# Recognising an acidic and hydrophobic surface on a bacterial PIN domain

A surface that mixes charged and hydrophobic groups makes competing demands on a binder. Nonpolar side chains benefit from being covered, while charged ones resist losing their water unless they gain a polar partner in return. The helical site considered here, on a bacterial PIN domain-containing protein, poses this problem to a nanobody. Every structure and every change in binding described below is a computational prediction, not an experimental observation.

Target sequence: MKKTDFYILDTKTLISAIILPDSVARKAFDKARISGQIVVSKETLDEFNGVLVRPKFDKYIPLDLRLEIIEEFEFVVKHISPKYTITDCRDEKDNKFLELALTVKAKAIITGDKDLLTLNPYHDILIINANEFLLTN

Starting nanobody: QVQLVESGGGLVQPRGSLRLSCAASGFTSSISIYSWYRQAPGKEREMVSTILKRFKSTNYSDSVKGRFTISRDNAKNTVYLHMNSLKPEDTAVYYCNARARGDNPWGQGTQVTVSS

This is the structural model for those sequences.
């Protein structure tokens, strides 16, 4: 059985992928789904869902459609309970992505966040932006 | 509030083909995801294929990838599973599932038997 590559997208990258269908973030999201499996934890999923429902996104996609997108996203991603508590990221909010990544031995975290990017590579895990991810093989 | 009715199951020879249909009725505009699952005797129910409305993507289990194709006809509120190159290990009851707002209905299932 072929080993599945696991990918993590941070919240900002996920939101951009959903709101901006022609974006680099959307292309990275699509590549991660095709070439591997996107993973989430309860904490990362709750953050994504909480941000996506905010009224500031009404001008892009009506709330009803965003709720359908949330349901589809939750269905297609793999749900993981992290095994570790990590305090390595300067911004404490971002440690949940490192905890998830280490738990599944993720191939990459896809993020534009400089506090995460400065940790690349994190163990054997790449931390790269969407443009860089699109160039990987 | 959403009902699903499968059809198209039956007895088929190895390497044969079969098309399953799942017709949805009721509040079908709320359906975002259709899935096919199957359950062989003595095994747990497993996902076979999924088709999404908003992401417009399909997914397949490794055991059927390349042999089965899922499609949907939104005008008819119907999802299909085209099964090719059938094997005895594909023998199972096949279930249609939908995810709709506030409802997650299952069909009654349709038996597919691939003879040896």
């Amino acid at each position: 059985m072929k080993k599945t590559d696991f990918y993590i997208l941070d919240t900002k990258t996920l939101i951009s992928a959903i709101i901006l269908p022609d974006s680099v973030a959307r292309k990275a999201f699509d590549k991660a789904r095709i070439s591997g499996q996107i993973v989430v934890s309860k904490e990362t999923l709750d953050e994504f869902n909480g941000v996506l429902v905010r009224p500031k996104f009404d001008k892009y996609i009506p709330l009803d459609l965003r709720l359908e997108i949330i349901e589809e996203f939750e269905f297609v991603v793999k749900h993981i309970s992290p095994k570790y508590t990590i305090t390595d990221c300067r911004d404490e909010k971002d440690n949940k992505f490192l905890e998830l990544a280490l738990t599944v031995k993720a191939k990459a975290i896809i993020t534009g966040d400089k506090d995460l990017l400065t940790l690349n590579p994190y163990h054997d895990i790449l931390i790269i932006n969407a443009n860089e991810f699109l160039l990987t093989n | 509030q959403v009902q699903l009715v499968e059809s198209g199951g039956g007895l088929v020879q190895p390497r044969g083909s079969l098309r399953l249909s799942c017709a949805a009725s009721g509040f079908t505009s709320s359906i975002s995801i259709y899935s096919w699952y199957r359950q062989a005797p003595g095994k747990e129910r497993e996902m076979v294929s999924t088709i999404l409305k908003r992401f417009k993507s399909t997914n397949y289990s490794d055991s059927v990838k390349g042999r089965f194709t899922i499609s949907r006809d939104n005008a008819k509120n119907t999802v299909y599973l085209h099964m090719n190159s059938l094997k005895p290990e594909d023998t199972a009851v096949y279930y249609c599932n939908a995810r709709a707002r506030g409802d997650n209905p299952w069909g009654q299932g349709t038996q597919v038997t691939v003879s040896s």

Numbering runs sequentially along each chain and follows no antibody scheme. The target presents acidic D64, E68, E71 and E72 among hydrophobic L65, I69, F73, F75 and V76, with F29 and basic R33 on another helix.

In the starting model, the nanobody's CDR2 backbone hydrogen bonds to target E72 through K53, R54 and F55. Its I33, T50 and R99 meet target F75, and its R54 and R101 pair with target E68 and D64, respectively. Each step mutates the nanobody and is compared with the baseline, the best design so far.

## Step 1: T50L and R99G

Together, T50L and R99G are predicted to be very harmful. Both original residues, T50 in CDR2 and R99 in CDR3, lie against target F75, and R99 also reaches target E71. One side chain grows while the other disappears, and the variant cannot be placed reliably on the target. The starting design remains the baseline.

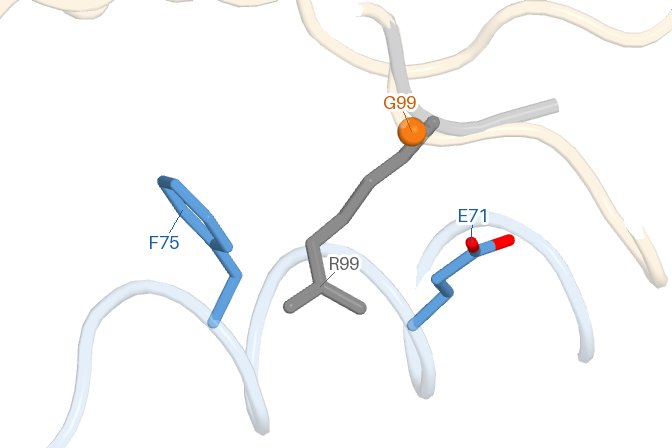
R99G near target E71 and F75, with the variant laid onto the earlier pose; close-ups show old side chains in gray, new ones in orange and target residues in blue. Throughout, dashed lines are the polar contacts of just the one model drawn; some don't hold up in repeat predictions, and the text doesn't count them.

## Step 2: I33K and R99Y

With I33K and R99Y, the modelled interface deteriorates sharply. I33 in CDR1 offers a branched hydrocarbon to target E72 and F75. Lysine could complement the glutamate but brings charge beside the ring, while tyrosine replaces the flexible cation at 99 with a rigid aromatic. No dependable pose emerges, and the pair is dropped without either mutation being singled out.

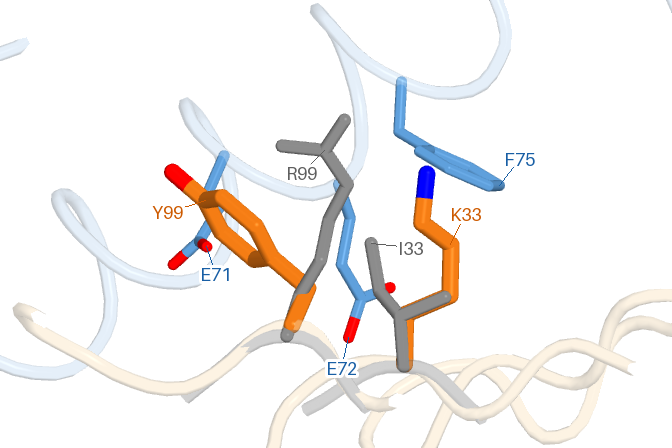
R99Y and I33K near target E71, E72 and F75, with the variant laid onto the earlier pose.

## Step 3: S32D

S32D alone ranks far worse. The small, neutral serine in CDR1 sits against target E72, so aspartate would bring one carboxylate up to another. Repulsion is a plausible cause, although the variant's placement is too uncertain to confirm it. The serine stays.

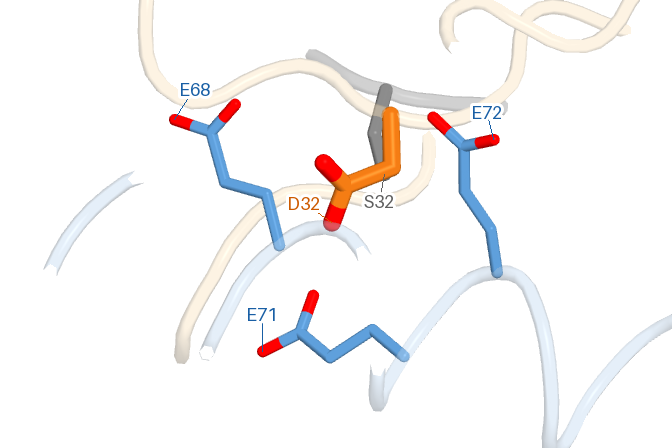
S32D with target E68, E71 and E72.

## Step 4: L52T and F55M

The combination of L52T and F55M is predicted to be harmless, though no better. In CDR2, threonine 52 rests on target E72, whereas leucine met V76. Methionine 55 gives up target F29 but keeps I18, I69, E72 and F73, and its backbone hydrogen bonds to R26 as well as E72.

Nanobody S57 and T58 make new contacts with target R33, while nanobody S32 leaves target E72. A flexible hydrophobic chain appears able to stand in for the ring here, but the baseline is unchanged.

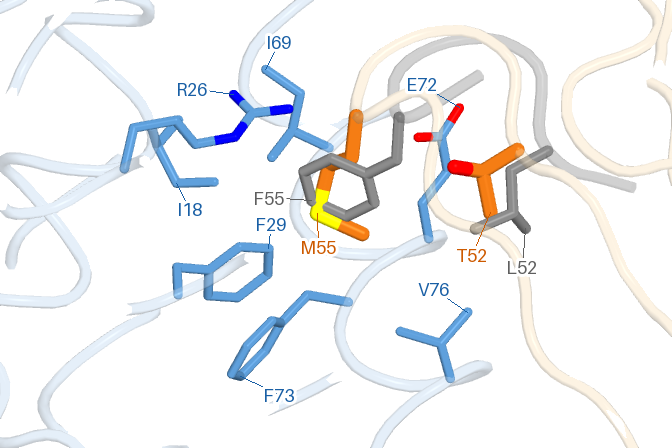
F55M and L52T among target I18, R26, F29, I69, E72, F73 and V76.

## Step 5: R99G

By itself, R99G has a strongly negative predicted effect. Glycine has no side chain to lay against target E71 and F75, and it may also loosen CDR3. Either could explain why the model no longer settles on a trustworthy complex. R99 is retained, and its removal could have been enough to account for step 1.

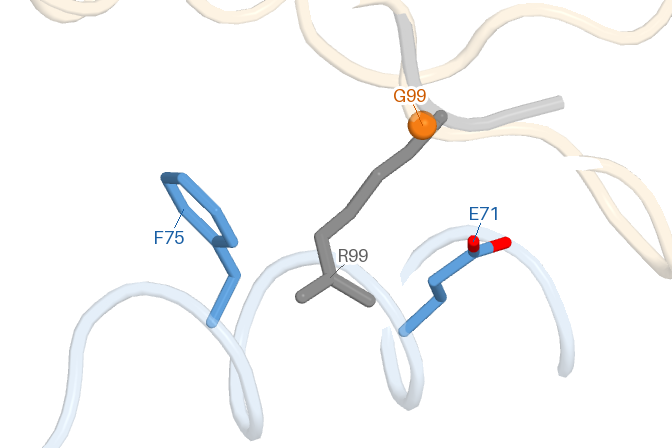
R99G near target E71 and F75, with the variant laid onto the earlier pose.

## Step 6: R54F and R99L

A variant carrying R54F and R99L ranks level with the baseline. R54 stretches across target L65, E68, I69 and E72 and forms a salt bridge with E68. Phenylalanine keeps only the contact with I69 and the backbone hydrogen bond to E72. Leucine 99 merely grazes target E71, while the backbone of nanobody F55 gains a hydrogen bond to target R33.

The contacts do not explain why these losses cost so little, but neither positive charge seems indispensable in this combination. The pair is not adopted.

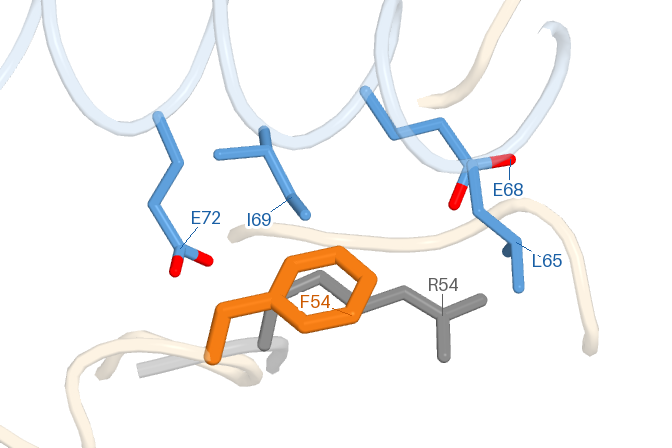
R54F with target L65, E68, I69 and E72.

## Step 7: S57A and R99G

The predicted effect of S57A with R99G is severely negative, and the pair is discarded. Alanine removes the CDR2 hydroxyl that hydrogen bonds to target R33, and glycine again strips away the side chain facing target E71 and F75. Since R99G alone already leaves the pose unresolved, this step says little about position 57.

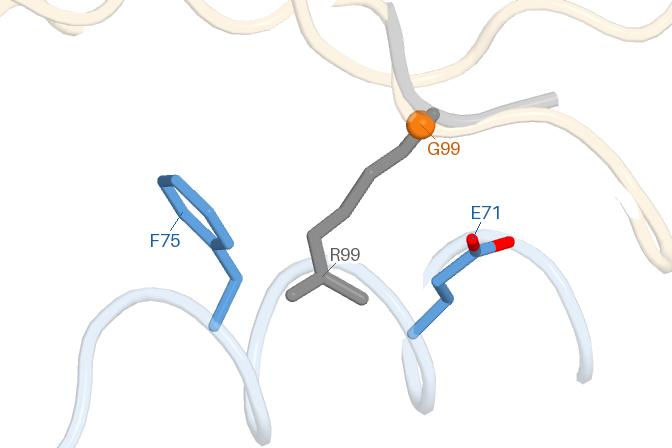
R99G near target E71 and F75, with the variant laid onto the earlier pose.

## Step 8: S35E and T50S

Introducing S35E and T50S makes the design rank much worse. S35 in CDR1 just brushes target F75, and T50 lies against the same ring. Glutamate may be costly to bury there, and serine lacks threonine's methyl group. With no credible pose, these explanations remain tentative, and neither mutation is kept.

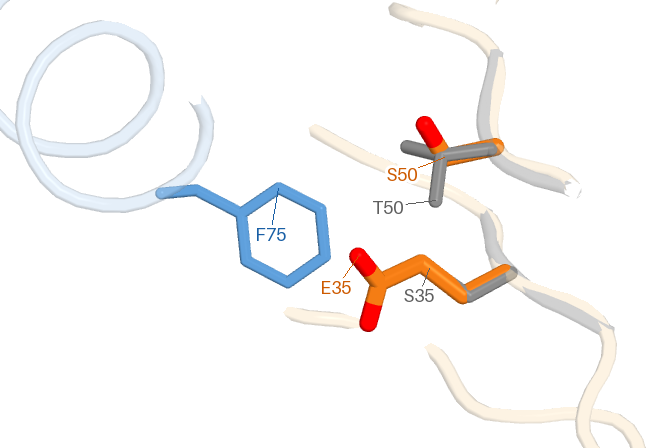
T50S and S35E near target F75, with the variant laid onto the earlier pose.

## Step 9: S32L and R99V

S32L and R99V are jointly predicted to be highly harmful. Leucine adds nonpolar bulk where serine meets target E72, and valine may be too short to span target E71 and F75 as arginine does. The binding geometry becomes uncertain, so the baseline stands.

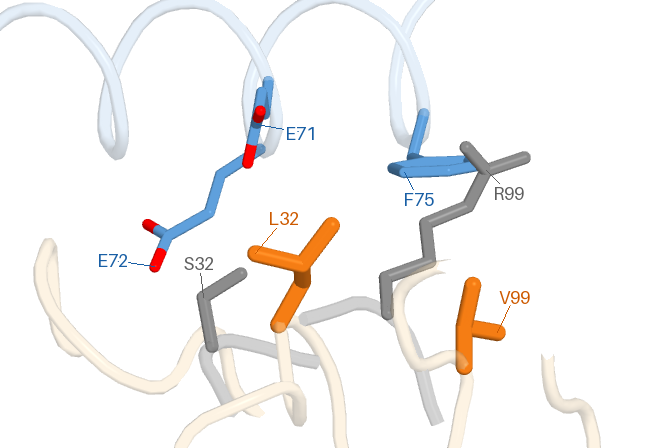
S32L and R99V with target E71, E72 and F75.

## Step 10: L52K and R54N

Under L52K and R54N, the modelled interface deteriorates badly and the pair is rejected. Lysine puts a charge where leucine covers target V76, while asparagine lacks arginine's reach along target L65 to E72 and its charge for E68. No reliable pose is found. Phenylalanine was tolerated at 54 in step 6, so the missing salt bridge is unlikely to be the whole explanation.

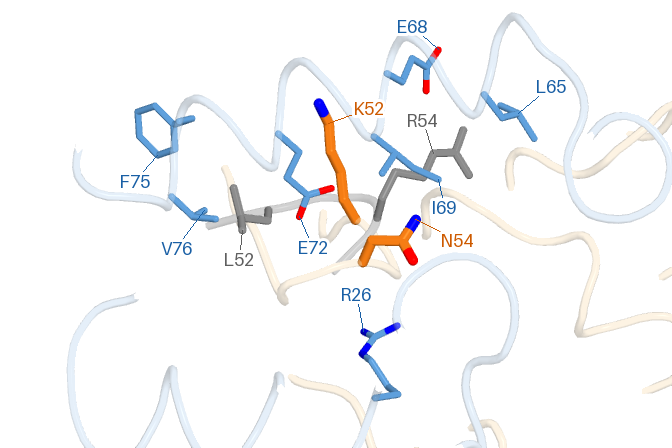
R54N and L52K with target R26, L65, E68, I69, E72, F75 and V76.

## Step 11: T50L and R101G

Pairing T50L with R101G is predicted to be helpful, and both enter the baseline. Leucine 50 preserves the contact with target F75. Glycine 101 in CDR3 surrenders arginine's salt bridge and backbone-directed hydrogen bond to target D64, and holds no lasting contact of its own.

Neighbouring residues adjust. Nanobody S32 now hydrogen bonds to target E72 and leans on E68, nanobody L52 moves from target V76 to F75, and nanobody R99 leaves that ring. The gain may come from this reseating, but it cannot be assigned to either mutation.

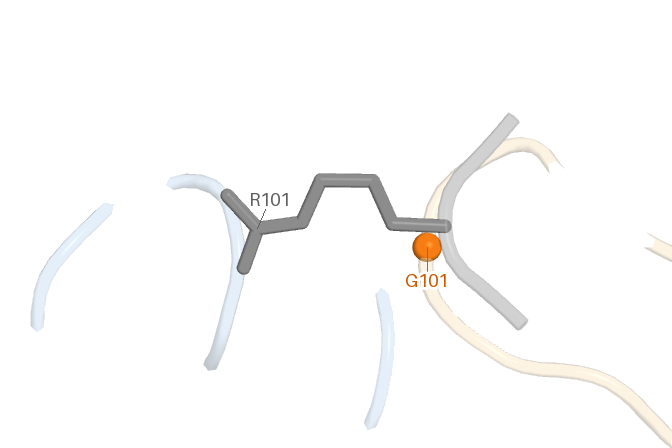
R101G, with the old binder laid onto the new pose and no target residue close enough to be drawn.

## Step 12: S57E

With S57E, the modelled interface improves, and the mutation is carried forward. The serine's hydrogen bond to target R33 becomes a salt bridge, which probably accounts for the gain. The contrast with S32D is instructive: even on a largely acidic site, a carboxylate can be favored where its immediate partner is basic.

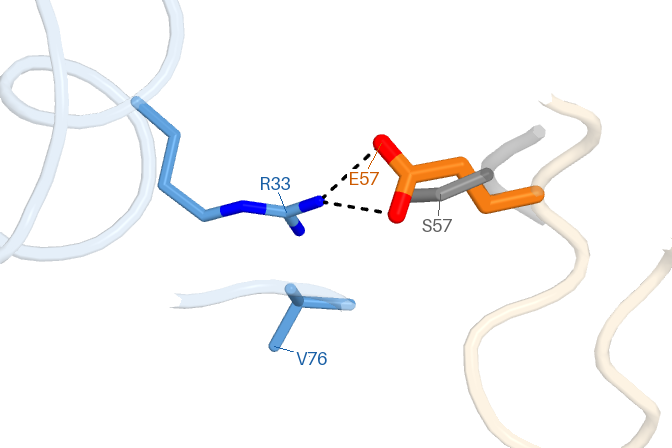
S57E with target R33 and V76.

## Step 13: L50I and G101E

The predicted effect of L50I with G101E is neutral. Isoleucine covers target F75 as its isomer leucine does. Glycine 101 has only a glancing contact with target E71 in this baseline, and glutamate finds no persistent partner. Little changes at the interface, and neither mutation is taken up.

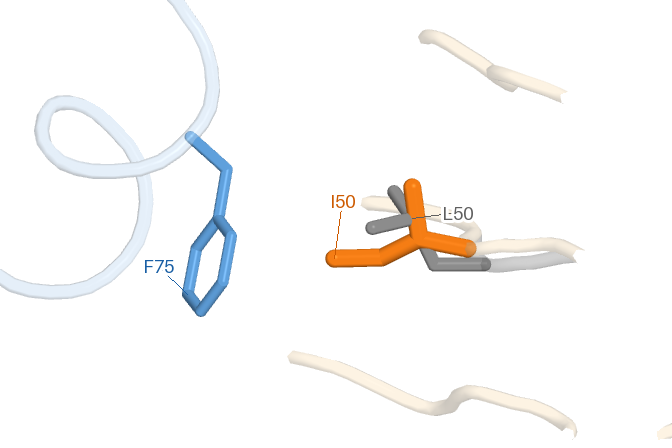
L50I with target F75.

## Step 14: F55L and G101D

F55L together with G101D ranks about the same, leaving the baseline in place. Leucine 55 keeps target E72 and F73, including the backbone hydrogen bond to E72, but lets go of I18, F29, I69 and V76. Aspartate 101 approaches the like charge of target E71, and nanobody K53 loses a salt bridge it has formed with target E68.

New contacts from nanobody S32 to target E72 and from nanobody L52 to target V76 may partly compensate.

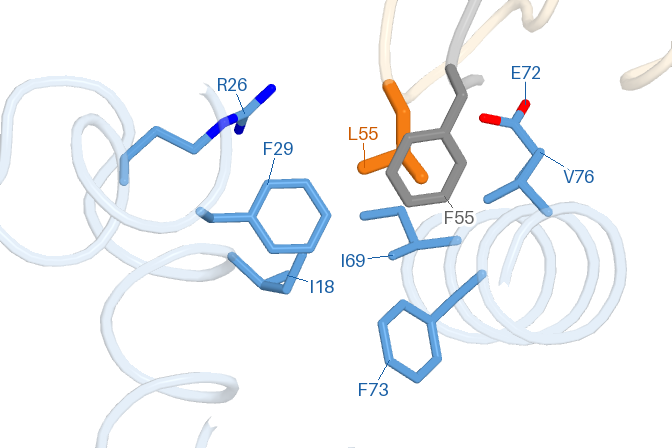
F55L among target I18, R26, F29, I69, E72, F73 and V76.

## Step 15: S30R and L52F

Combining S30R and L52F is predicted to be harmful. S30 in CDR1 hydrogen bonds to target E68, whereas arginine scarcely reaches that residue despite its complementary charge. Phenylalanine 52 adds target V76 to leucine's contacts with E72 and F75, and nanobody S32 switches its hydrogen bond from target E72 to E71. Disturbed CDR1 hydrogen bonding may outweigh the extra hydrophobic contact. Both mutations are set aside.

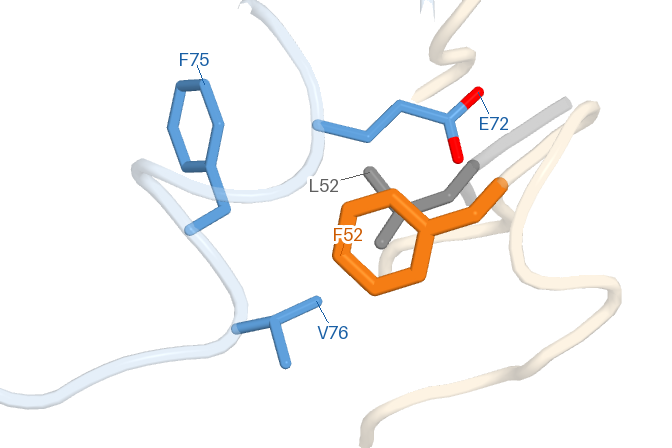
L52F with target E72, F75 and V76.

## Step 16: L50T and D103L

The design with L50T and D103L ranks better and becomes the baseline. The restored threonine still lies against target F75, while position 103 in CDR3 has no stable target contact as either aspartate or leucine. Nanobody I33 loses touch with target E71, as does nanobody F55 with target I69.

These contacts do not explain the gain. Removing a negative charge opposite an acidic surface might help, but the mutations are not tested separately.

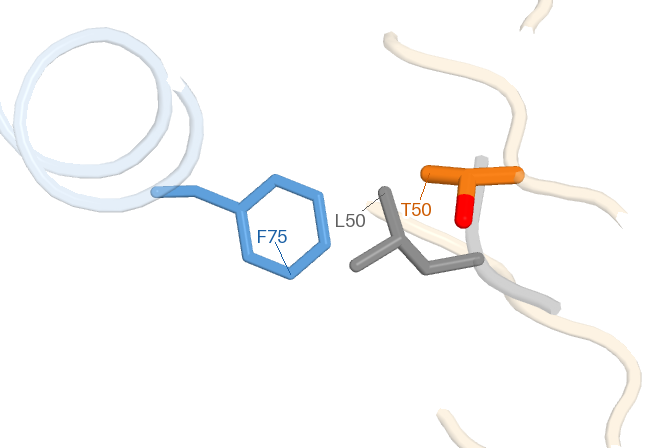
L50T with target F75.

## Step 17: T50Y and L52Y

T50Y and L52Y cause a large deterioration of the modelled interface. Both positions adjoin target F75, and L52 also meets target E72. A pair of bulky phenolic rings may overcrowd this space, though the model offers no convincing pose to inspect. The baseline keeps threonine and leucine.

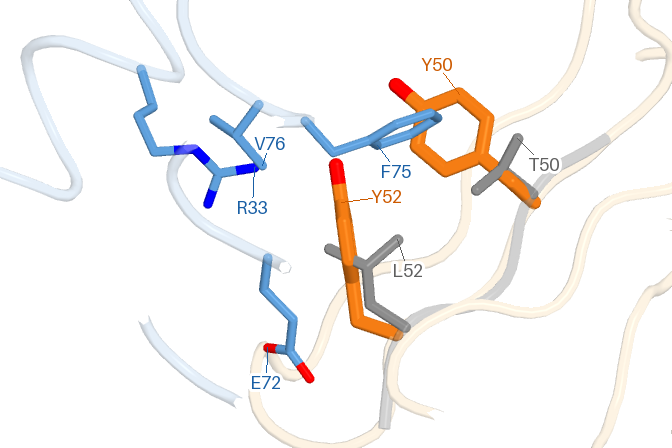
L52Y and T50Y with target R33, E72, F75 and V76.

## Step 18: L52M

For L52M, the predicted effect is negative, so leucine stays. Methionine retains target E72 and F75 and adds V76, which leaves the loss unexplained by contacts alone. Its longer, more flexible chain may fit less snugly or cost more to immobilise.

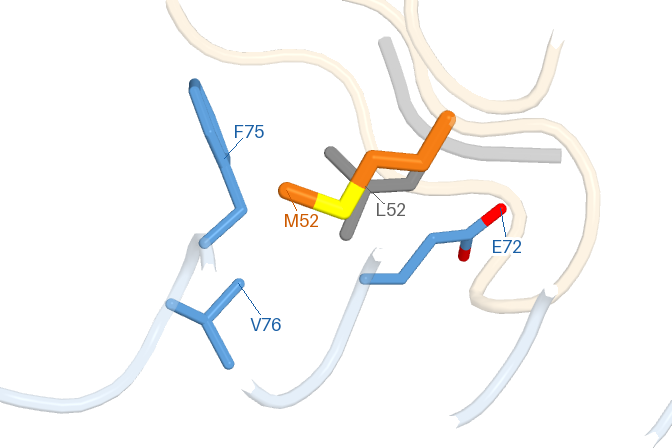
L52M with target E72, F75 and V76.

## The resulting design

The best design is that of step 16, which carries S57E, R101G and D103L, with position 50 back to threonine. It ranks far better than the start, and its interface is predicted with confidence.

Final nanobody: QVQLVESGGGLVQPRGSLRLSCAASGFTSSISIYSWYRQAPGKEREMVSTILKRFKETNYSDSVKGRFTISRDNAKNTVYLHMNSLKPEDTAVYYCNARAGGLNPWGQGTQVTVSS

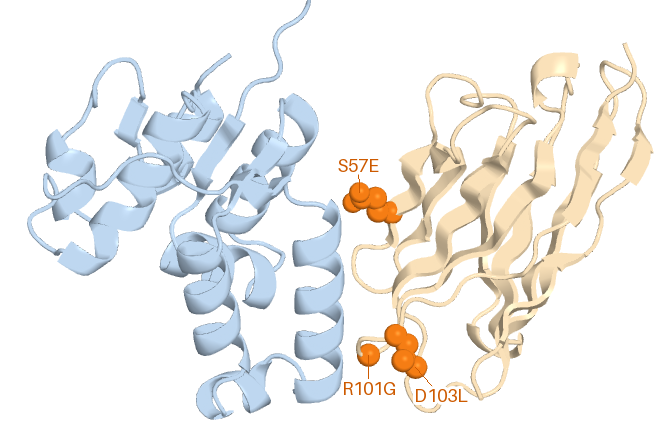
The whole final complex, with the target in pale blue, the nanobody in pale orange and the side chains that differ from the start as orange spheres.

## What this target asks of a binder

The predictions favor a CDR2 backbone that hydrogen bonds to target E72 through positions 53 to 55, with charges matched locally around it. Nanobody K53 and R54 pair with target E68, and E57 pairs with target R33, the only gain traced to a single mutation. In CDR1, small hydroxyl side chains at 30 and 32 suit target E68 and E72.

Target F75 is best served by moderately sized side chains: isoleucine at nanobody position 33, threonine or a branched hydrocarbon at 50, and leucine at 52. The long arm of nanobody R99 adds cover. Position 55 suits a hydrophobic residue facing target F73, with methionine and leucine tolerated in paired mutations. Position 101 need not bridge to target D64, and the best design leaves both 101 and 103 uncharged.

The predictions argue against aspartate at nanobody position 32, glycine at 99 and methionine at 52. Less directly, they discourage aromatic bulk at 50 and 52 and new charges crowded against target F75. On this surface, an added contact is no guarantee of better predicted binding.